Student: The target is a hemerythrin from Candidatus Collierbacteria, possibly one domain of the protein. Its sequence is: MLYMPILTWTKENSVGVKEIDLQHQKMFSIINDLYDSMVVFKAHEGIDEVIESLVDYADFHFKTEEKYFEKFDYEEKEVHEAIHQEYRDEVKRLTEKKGEGVGVEVSYDIFDFLQKWWVGHINFEDKKYTECFNSHGLS

The starting design is a 69-residue minibinder: MTEEERLLENGRIGFAIIKLAVRLGVSSKDIEEIHEEIEDFFEGVESDEELAEFVEIMIAAIERLARRR

Folding the sequences together gives this model.
């Protein structure tokens, strides 16, 4: 039986912008790395570096999108950036909770949040900017 | 199936078991014990039948632990 990662990017996830699609694929790769680290039962201590990679790459990715929102005067820029800020706030809350040593289940809460948020955000919110970006020559 | 592929597949099953325990509100201490039992089981598992039986036993144990809260 072939092994499948927990998240697989397919054309159904595409937002019609190659640079952004590649970044989304990298984001899935980092989430898959987090999952792989957790399945060898290092959930509490062995995952901090992967979480740091997630935070760093998400910030880079959001800055890429937000730069284009500004450049192209994307109509929903303010709403979309507020959603990015809500993500940053929740990740900060969860990672602070983990650092307090509240319990091993926090690592599973972090993974569950990341998996659901990224799949949902890519499939619903990010597709809203496709027409704007494509009309300005970005595809 | 390579050894790495089998390890990750077993890990997926263990991960799902632990997520159920977390969702049902099992205590952190009991979740740590569940971790250890799952790890020990996968070191010695030899068949799909052993795996299926283990999963059934763990689900039942988790449900009992969740009720005690």
């Amino acid at each position: 039986m072939l092994y499948m990662p927990i998240l697989t990017w397919t054309k159904e996830n595409s937002v019609g912008v190659k640079e952004i699609d590649l970044q989304h694929q990298k984001m899935f790769s980092i989430i898959n790395d987090l999952y792989d680290s957790m399945v060898v039962f290092k959930a509490h201590e062995g995952i901090d570096e992967v979480i740091e990679s997630l935070v760093d790459y998400a910030d880079f990715h959001f800055k890429t999108e937000e730069k284009y929102f500004e450049k192209f005067d994307y109509e929903e820029k303010e709403v979309h950036e507020a959603i990015h800020q809500e993500y940053r706030d929740e990740v900060k809350r969860l990672t602070e909770k983990k650092g307090e040593g509240v319990g091993v289940e926090v690592s599973y809460d972090i993974f569950d949040f990341l998996q659901k948020w990224w799949v949902g955000h890519i499939n619903f919110e990010d597709k809203k900017y496709t027409e704007c970006f494509n009309s300005h020559g970005l595809s | 199936m390579t050894e790495e592929e089998r390890l990750l597949e077993n890990g997926r099953i263990g991960f799902a078991i632990i997520k159920l325990a977390v969702r049902l509100g099992v205590s952190s201490k009991d979740i740590e014990e569940i971790h250890e039992e799952i790890e020990d089981f996968f070191e010695g598992v030899e068949s799909d039948e052993e795996l299926a039986e283990f999963v059934e036993i763990m689900i039942a144990a988790i449900e009992r632990l969740a009720r005690r809260r």

How does it sit on the target?

Tutor: It binds through its first two helices. On helix 1, the binder's F15 lies among the target's Y35, M38, V39, Y108 and F111, and its K19 forms a salt bridge with the target's D112. From helix 2, H35, I38 and E39 gather around the target's F41, while S28 hydrogen-bonds to the target's E105. All structures here are predicted, and every verdict on binding is computed from them rather than measured.

Student: We call the best design so far the template and compare each candidate with it. What happens with L8Y and R69Q?

Tutor: Predicted affinity is higher, so this becomes the template. On helix 1, L8 touches only the target's Y3. The longer tyrosine keeps that contact, reaches V39 and V40, and hydrogen-bonds to D36. Meanwhile, the binder's H35 trades the target's Y108 for A43. Position 69, at the chain's end, makes no lasting contact, so Y8 is the likelier cause, though it is not tested alone.

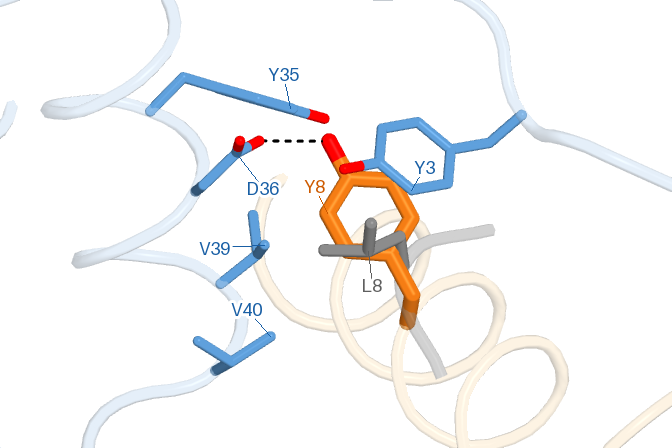
L8Y near the target's Y3, D36, V39 and V40, with the old side chain gray, the new one orange and target residues blue. Dashes in these pictures mark polar contacts in a single prediction; the text follows the consensus of the predictions, so the two can differ.

Student: What about F15N, in helix 1?

Tutor: It is expected to reduce affinity sharply, and no reliable binding pose emerges. The phenylalanine ring fills a hydrophobic pocket formed by the target's Y35, M38, V39, Y108 and F111. A small, polar asparagine would probably leave it partly empty and bury an amide without good partners.

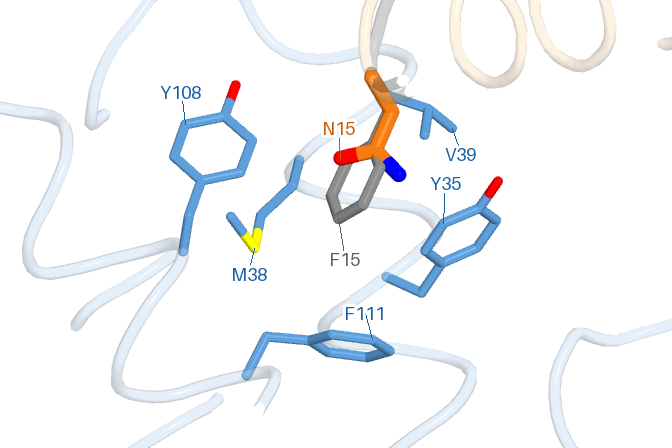
F15N overlaid on the template's pose, with the target's Y35, M38, V39, Y108 and F111.

Student: And Y8E with E32R?

Tutor: Predicted affinity is much lower, and the binder has no dependable placement. Glutamate gives up the ring of Y8 and would bring negative charge near the target's D36. On helix 2, arginine replaces a glutamate resting against the target's V104. Either change could be responsible.

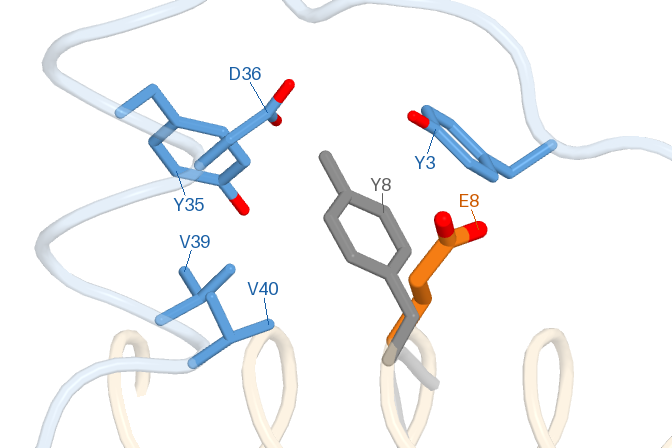
Y8E superimposed on the template's pose, near the target's Y3, D36, V39 and V40.

Student: How do E5R and F15H fare?

Tutor: The pair is expected to reduce affinity greatly, leaving the pose uncertain. The binder's E5, early in helix 1, touches the target's M1. Histidine keeps a ring at position 15, but a smaller, more polar one, which plausibly suits the greasy pocket poorly. That would agree with F15N, although E5R may contribute.

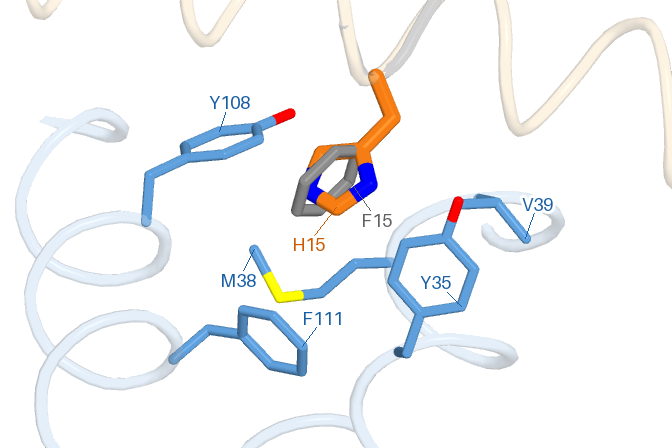
F15H placed on the template's pose, among the target's Y35, M38, V39, Y108 and F111.

Student: Suppose we combine R12F and V22D, both on helix 1.

Tutor: Predicted affinity is far lower, with no trustworthy pose. In the template, R12 lies against the target's Y35, and V22 against its E105. Aspartate would put like charges together there, and a rigid phenylalanine may not fit where flexible arginine does. Their effects cannot be separated.

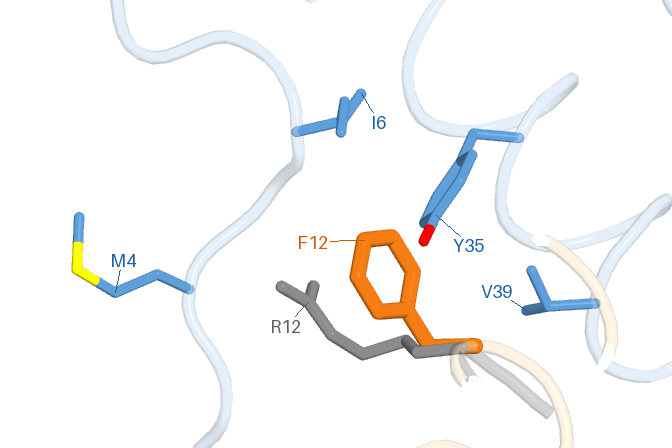
R12F overlaid on the template's pose, beside the target's M4, I6, Y35 and V39.

Student: What do G11I and I31F do?

Tutor: They are expected to reduce affinity heavily, and the complex is no longer predicted with confidence. On helix 1, G11 just grazes the target's V39, while I31 on helix 2 rests against the target's E105. Both substitutions add bulk, which may push the surfaces apart.

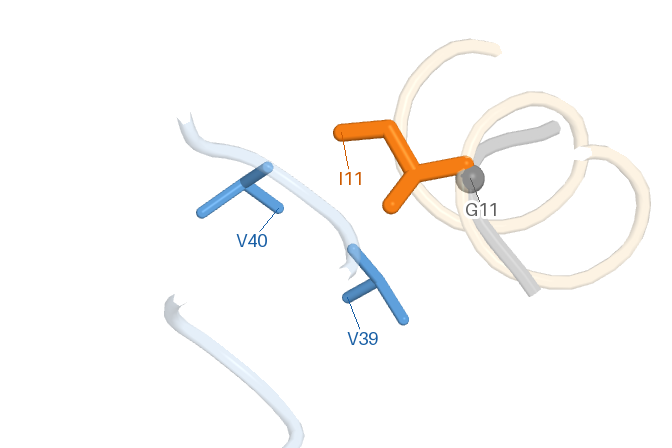
G11I set onto the template's pose, next to the target's V39 and V40.

Student: And V22K together with E32M?

Tutor: Predicted affinity is much lower, without a convincing pose. Lysine might seem a natural partner for the target's E105, but it removes the compact hydrophobic valine that sits there. Methionine also takes away the polar group beside the target's V104. Either loss might outweigh any charge attraction.

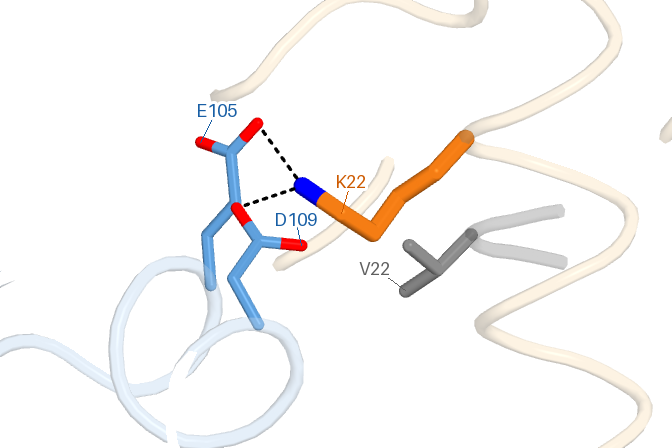
V22K with the target's E105 and D109.

Student: What comes of E5Y and I18F on helix 1?

Tutor: Expect them to reduce affinity greatly; the prediction settles on no reliable pose. The binder's E5 meets the target's M1 at the rim, whereas I18 sits against Y108 near the center. Crowding by phenylalanine is plausible, but the tyrosine cannot be ruled out.

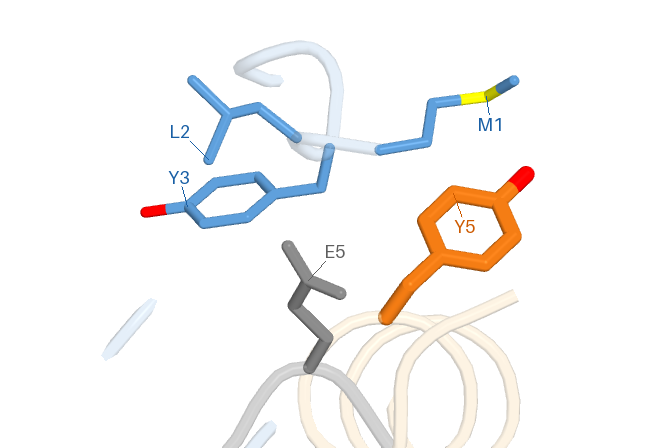
E5Y beside the target's M1, L2 and Y3.

Student: How about R12Q alone?

Tutor: This is expected to enhance affinity, and it joins the template. Arginine simply leans on the target's Y35, while glutamine keeps that contact and adds a hydrogen bond to it. The shorter, neutral side chain seems to place its amide well for the tyrosine. The binder's H35 also shifts from the target's A43 to F41.

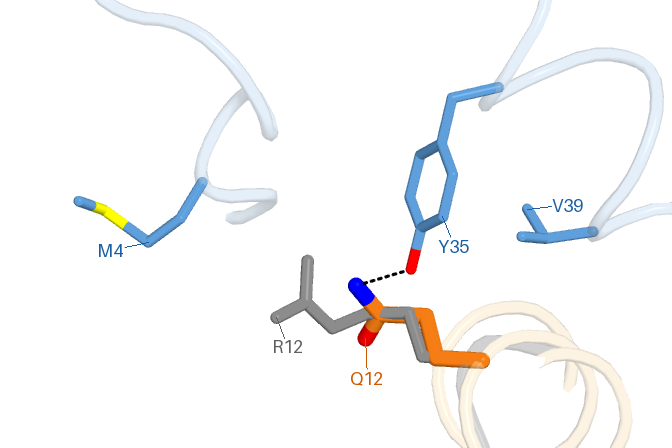
R12Q near the target's M4, Y35 and V39.

Student: What if we make G11R and H35I?

Tutor: Predicted affinity is far lower, and no pose is credible. G11 lies close to the target's V39 and F41, probably leaving little room for arginine. On helix 2, isoleucine removes the histidine ring that contacts the target's F41 and V104. Either could disrupt the fit.

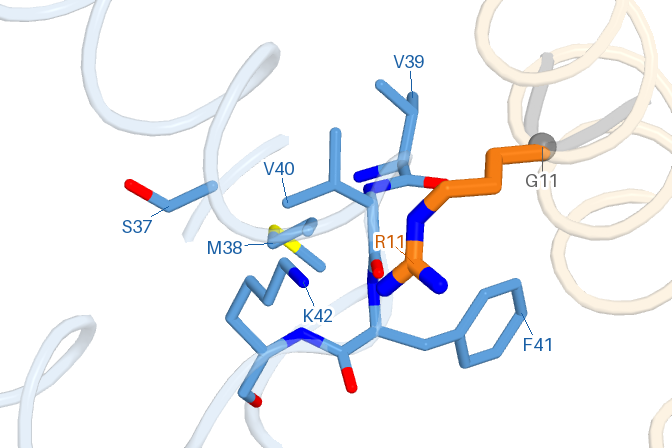
G11R overlaid on the template's pose, near the target's M38, V39, V40 and F41.

Student: What is the result of V22I with F42L?

Tutor: Predicted affinity is higher, and both are carried forward. Isoleucine keeps the valine's contact with the target's E105, and its extra carbon extends it to Y108. On helix 2, F42 has no persistent contact, but leucine meets the target's F41. The binder's K19 and I31 also pick up the target's Y108 and V104, respectively. Snugger hydrophobic packing may explain the gain, with either substitution contributing.

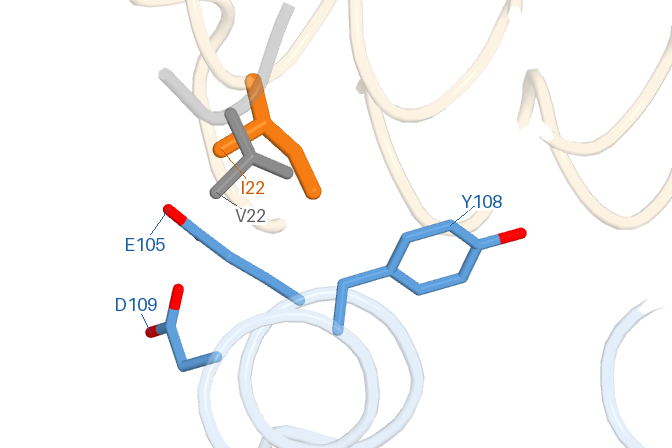
V22I with the target's E105, Y108 and D109.

Student: And E32N plus E33R, on helix 2?

Tutor: Together they are expected to enhance affinity, giving a new template. Like the glutamate, N32 hydrogen-bonds to the backbone of the target's V104, though it no longer packs against that residue. Position 33 stays out of contact. The binder's H35 regains the target's Y108, while I31 loses V104. These contacts offer no clear explanation, but shedding negative charge near the target's acidic E105 may help.

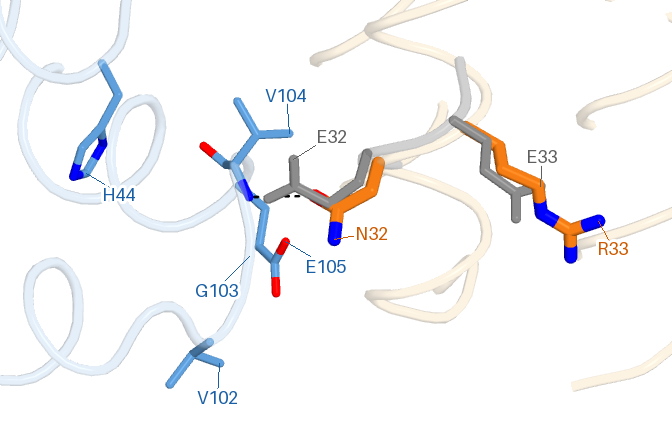
E32N and E33R, with the target's H44, V102, G103, V104 and E105.

Student: What about L7Y and E9A, on helix 1?

Tutor: Predicted affinity is about the same, so the template stands. Tyrosine reaches the target's V40, which L7 does not, and alanine drops a faint contact with M1. The binder's E5 also gains the target's L2 and Y3, and H35 gains H44, without net benefit.

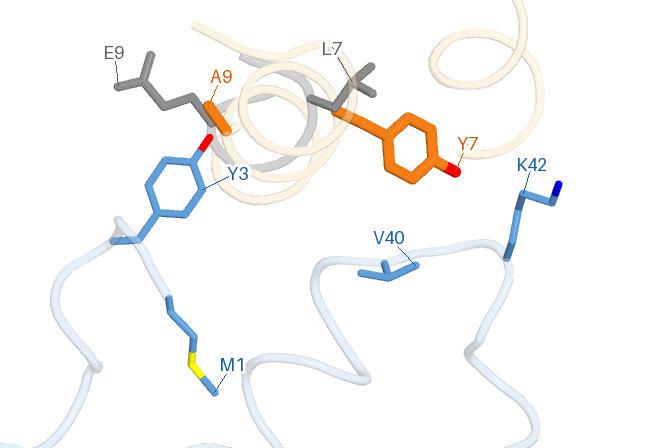
L7Y and E9A, with the target's M1, Y3, V40 and K42.

Student: And if L7Y comes with E56D?

Tutor: Expected affinity is essentially unchanged, and neither is kept. Y7 again meets the target's V40, while position 56 on helix 3 makes no steady contact with either side chain. The binder's E5 and E39 add the target's L2 and K42, respectively, but these peripheral contacts seem to matter little.

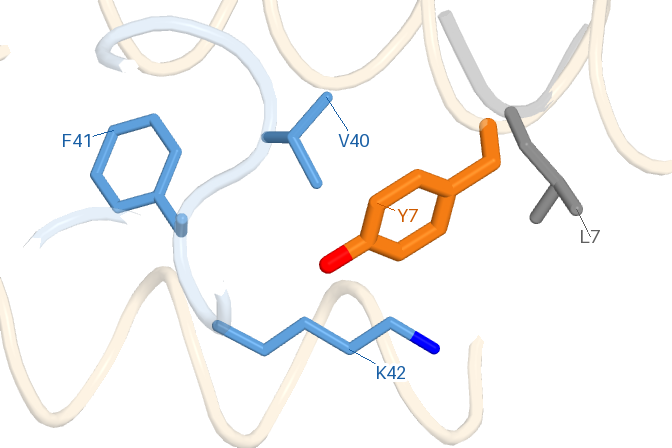
L7Y near the target's V40, F41 and K42.

Student: Does V55A change anything?

Tutor: Predicted affinity stays much as it is, and so does the template. Neither valine nor alanine at this helix 3 position engages the target, so trimming it leaves the contacts alone.

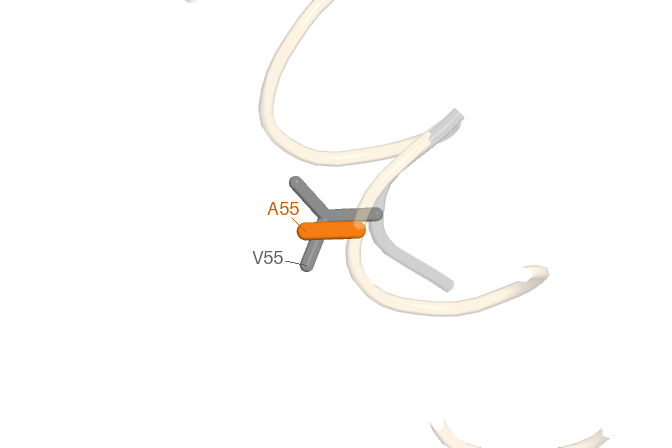
V55A, with no target residue close enough to be drawn.

Student: How does L7Y do with R68A?

Tutor: No real change in affinity is predicted, and the template is retained. Y7 touches the target's V40 and K42, while position 68 on helix 3 remains out of contact. The binder's H35 exchanges the target's Y108 for H44, and E39 gains K42. Across its pairings, Y7 adds contact without evident benefit, perhaps because it sits at the exposed edge.

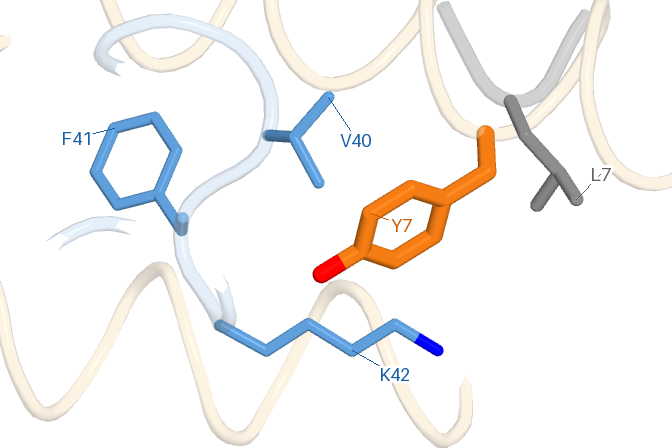
L7Y alongside the target's V40, F41 and K42.

Student: What about F15Y and L42K?

Tutor: They are expected to reduce affinity drastically, with no well-defined pose. Tyrosine adds only a hydroxyl, but the pocket around the binder's F15 may offer it neither room nor a partner. Lysine puts a charge where L42 contacts the target's F41, so the blame could be shared.

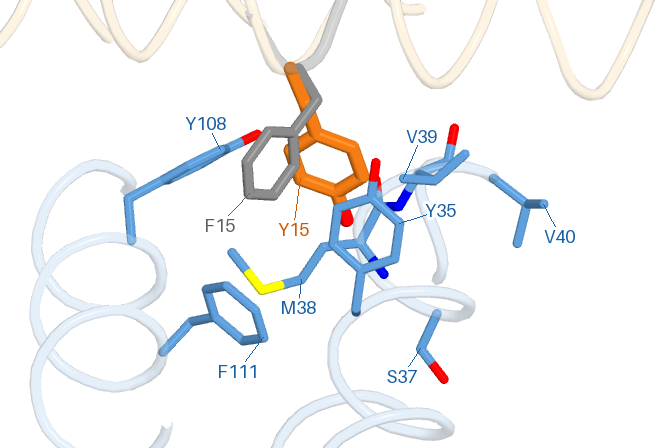
F15Y superimposed on the template's pose, among the target's Y35, M38, V39, Y108 and F111.

Student: And Q12L with E39D?

Tutor: Predicted affinity is much lower, although a pose persists. Leucine touches the target's Y35 and V39 but cannot make glutamine's hydrogen bond to Y35. On helix 2, the shorter D39 still meets the target's F41, yet the binder's L42 loses F41 and H35 loses Y108. The missing hydrogen bond and looser packing may both matter.

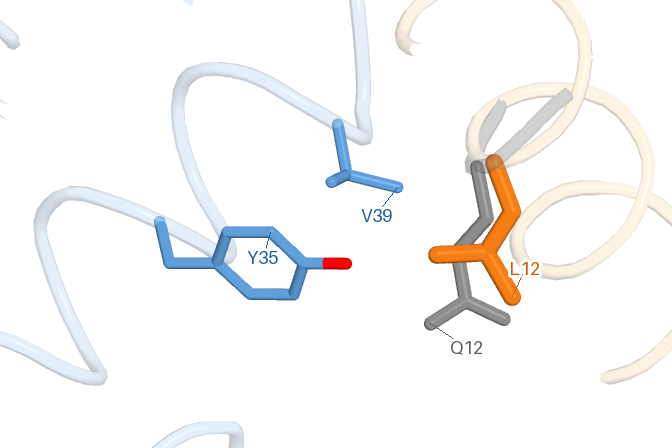
Q12L beside the target's Y35 and V39.

Student: Which design comes out best overall?

Tutor: The template carrying L8Y, R12Q, V22I, E32N, E33R, F42L and R69Q. Its predicted affinity is far higher than the starting design's, and its interface is modelled with confidence. Its sequence is: MTEEERLYENGQIGFAIIKLAIRLGVSSKDINRIHEEIEDFLEGVESDEELAEFVEIMIAAIERLARRQ

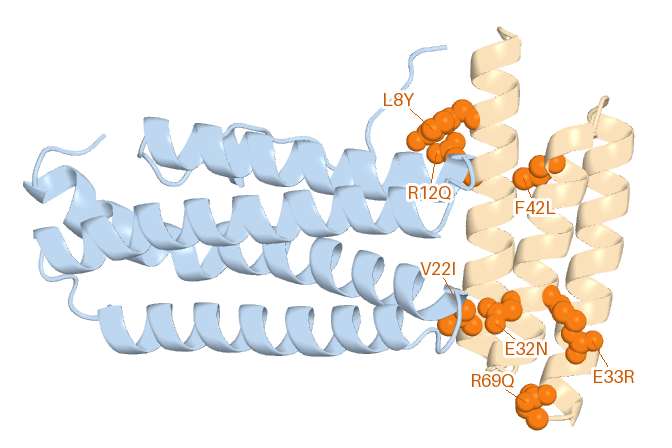
The final complex, with the target pale blue, the binder pale orange and side chains that differ from the start as orange spheres.

Student: So what does this target want from a binder?

Tutor: The predictions favor phenylalanine at binder position 15, in the pocket of the target's Y35, M38, V39, Y108 and F111. Nearby, they favor side chains that both pack and hydrogen-bond: Y8 with the target's D36, and Q12 with its Y35. Aliphatic I18 and I22 cover the target's Y108, while the binder's H35, I38, E39 and L42 surround F41. Polar links complete the site, from the binder's K19 to D112, S28 to E105, and N32 to the backbone of V104.

The predictions argue against a more polar residue at 15. More tentatively, since these changes come in pairs, they disfavor bulk at 11, 18 or 31, charge at 8, 22 or 42, and a hydrophobic residue at 12. Extra rim contacts from position 7 and the substitutions tried on helix 3 bring no predicted gain.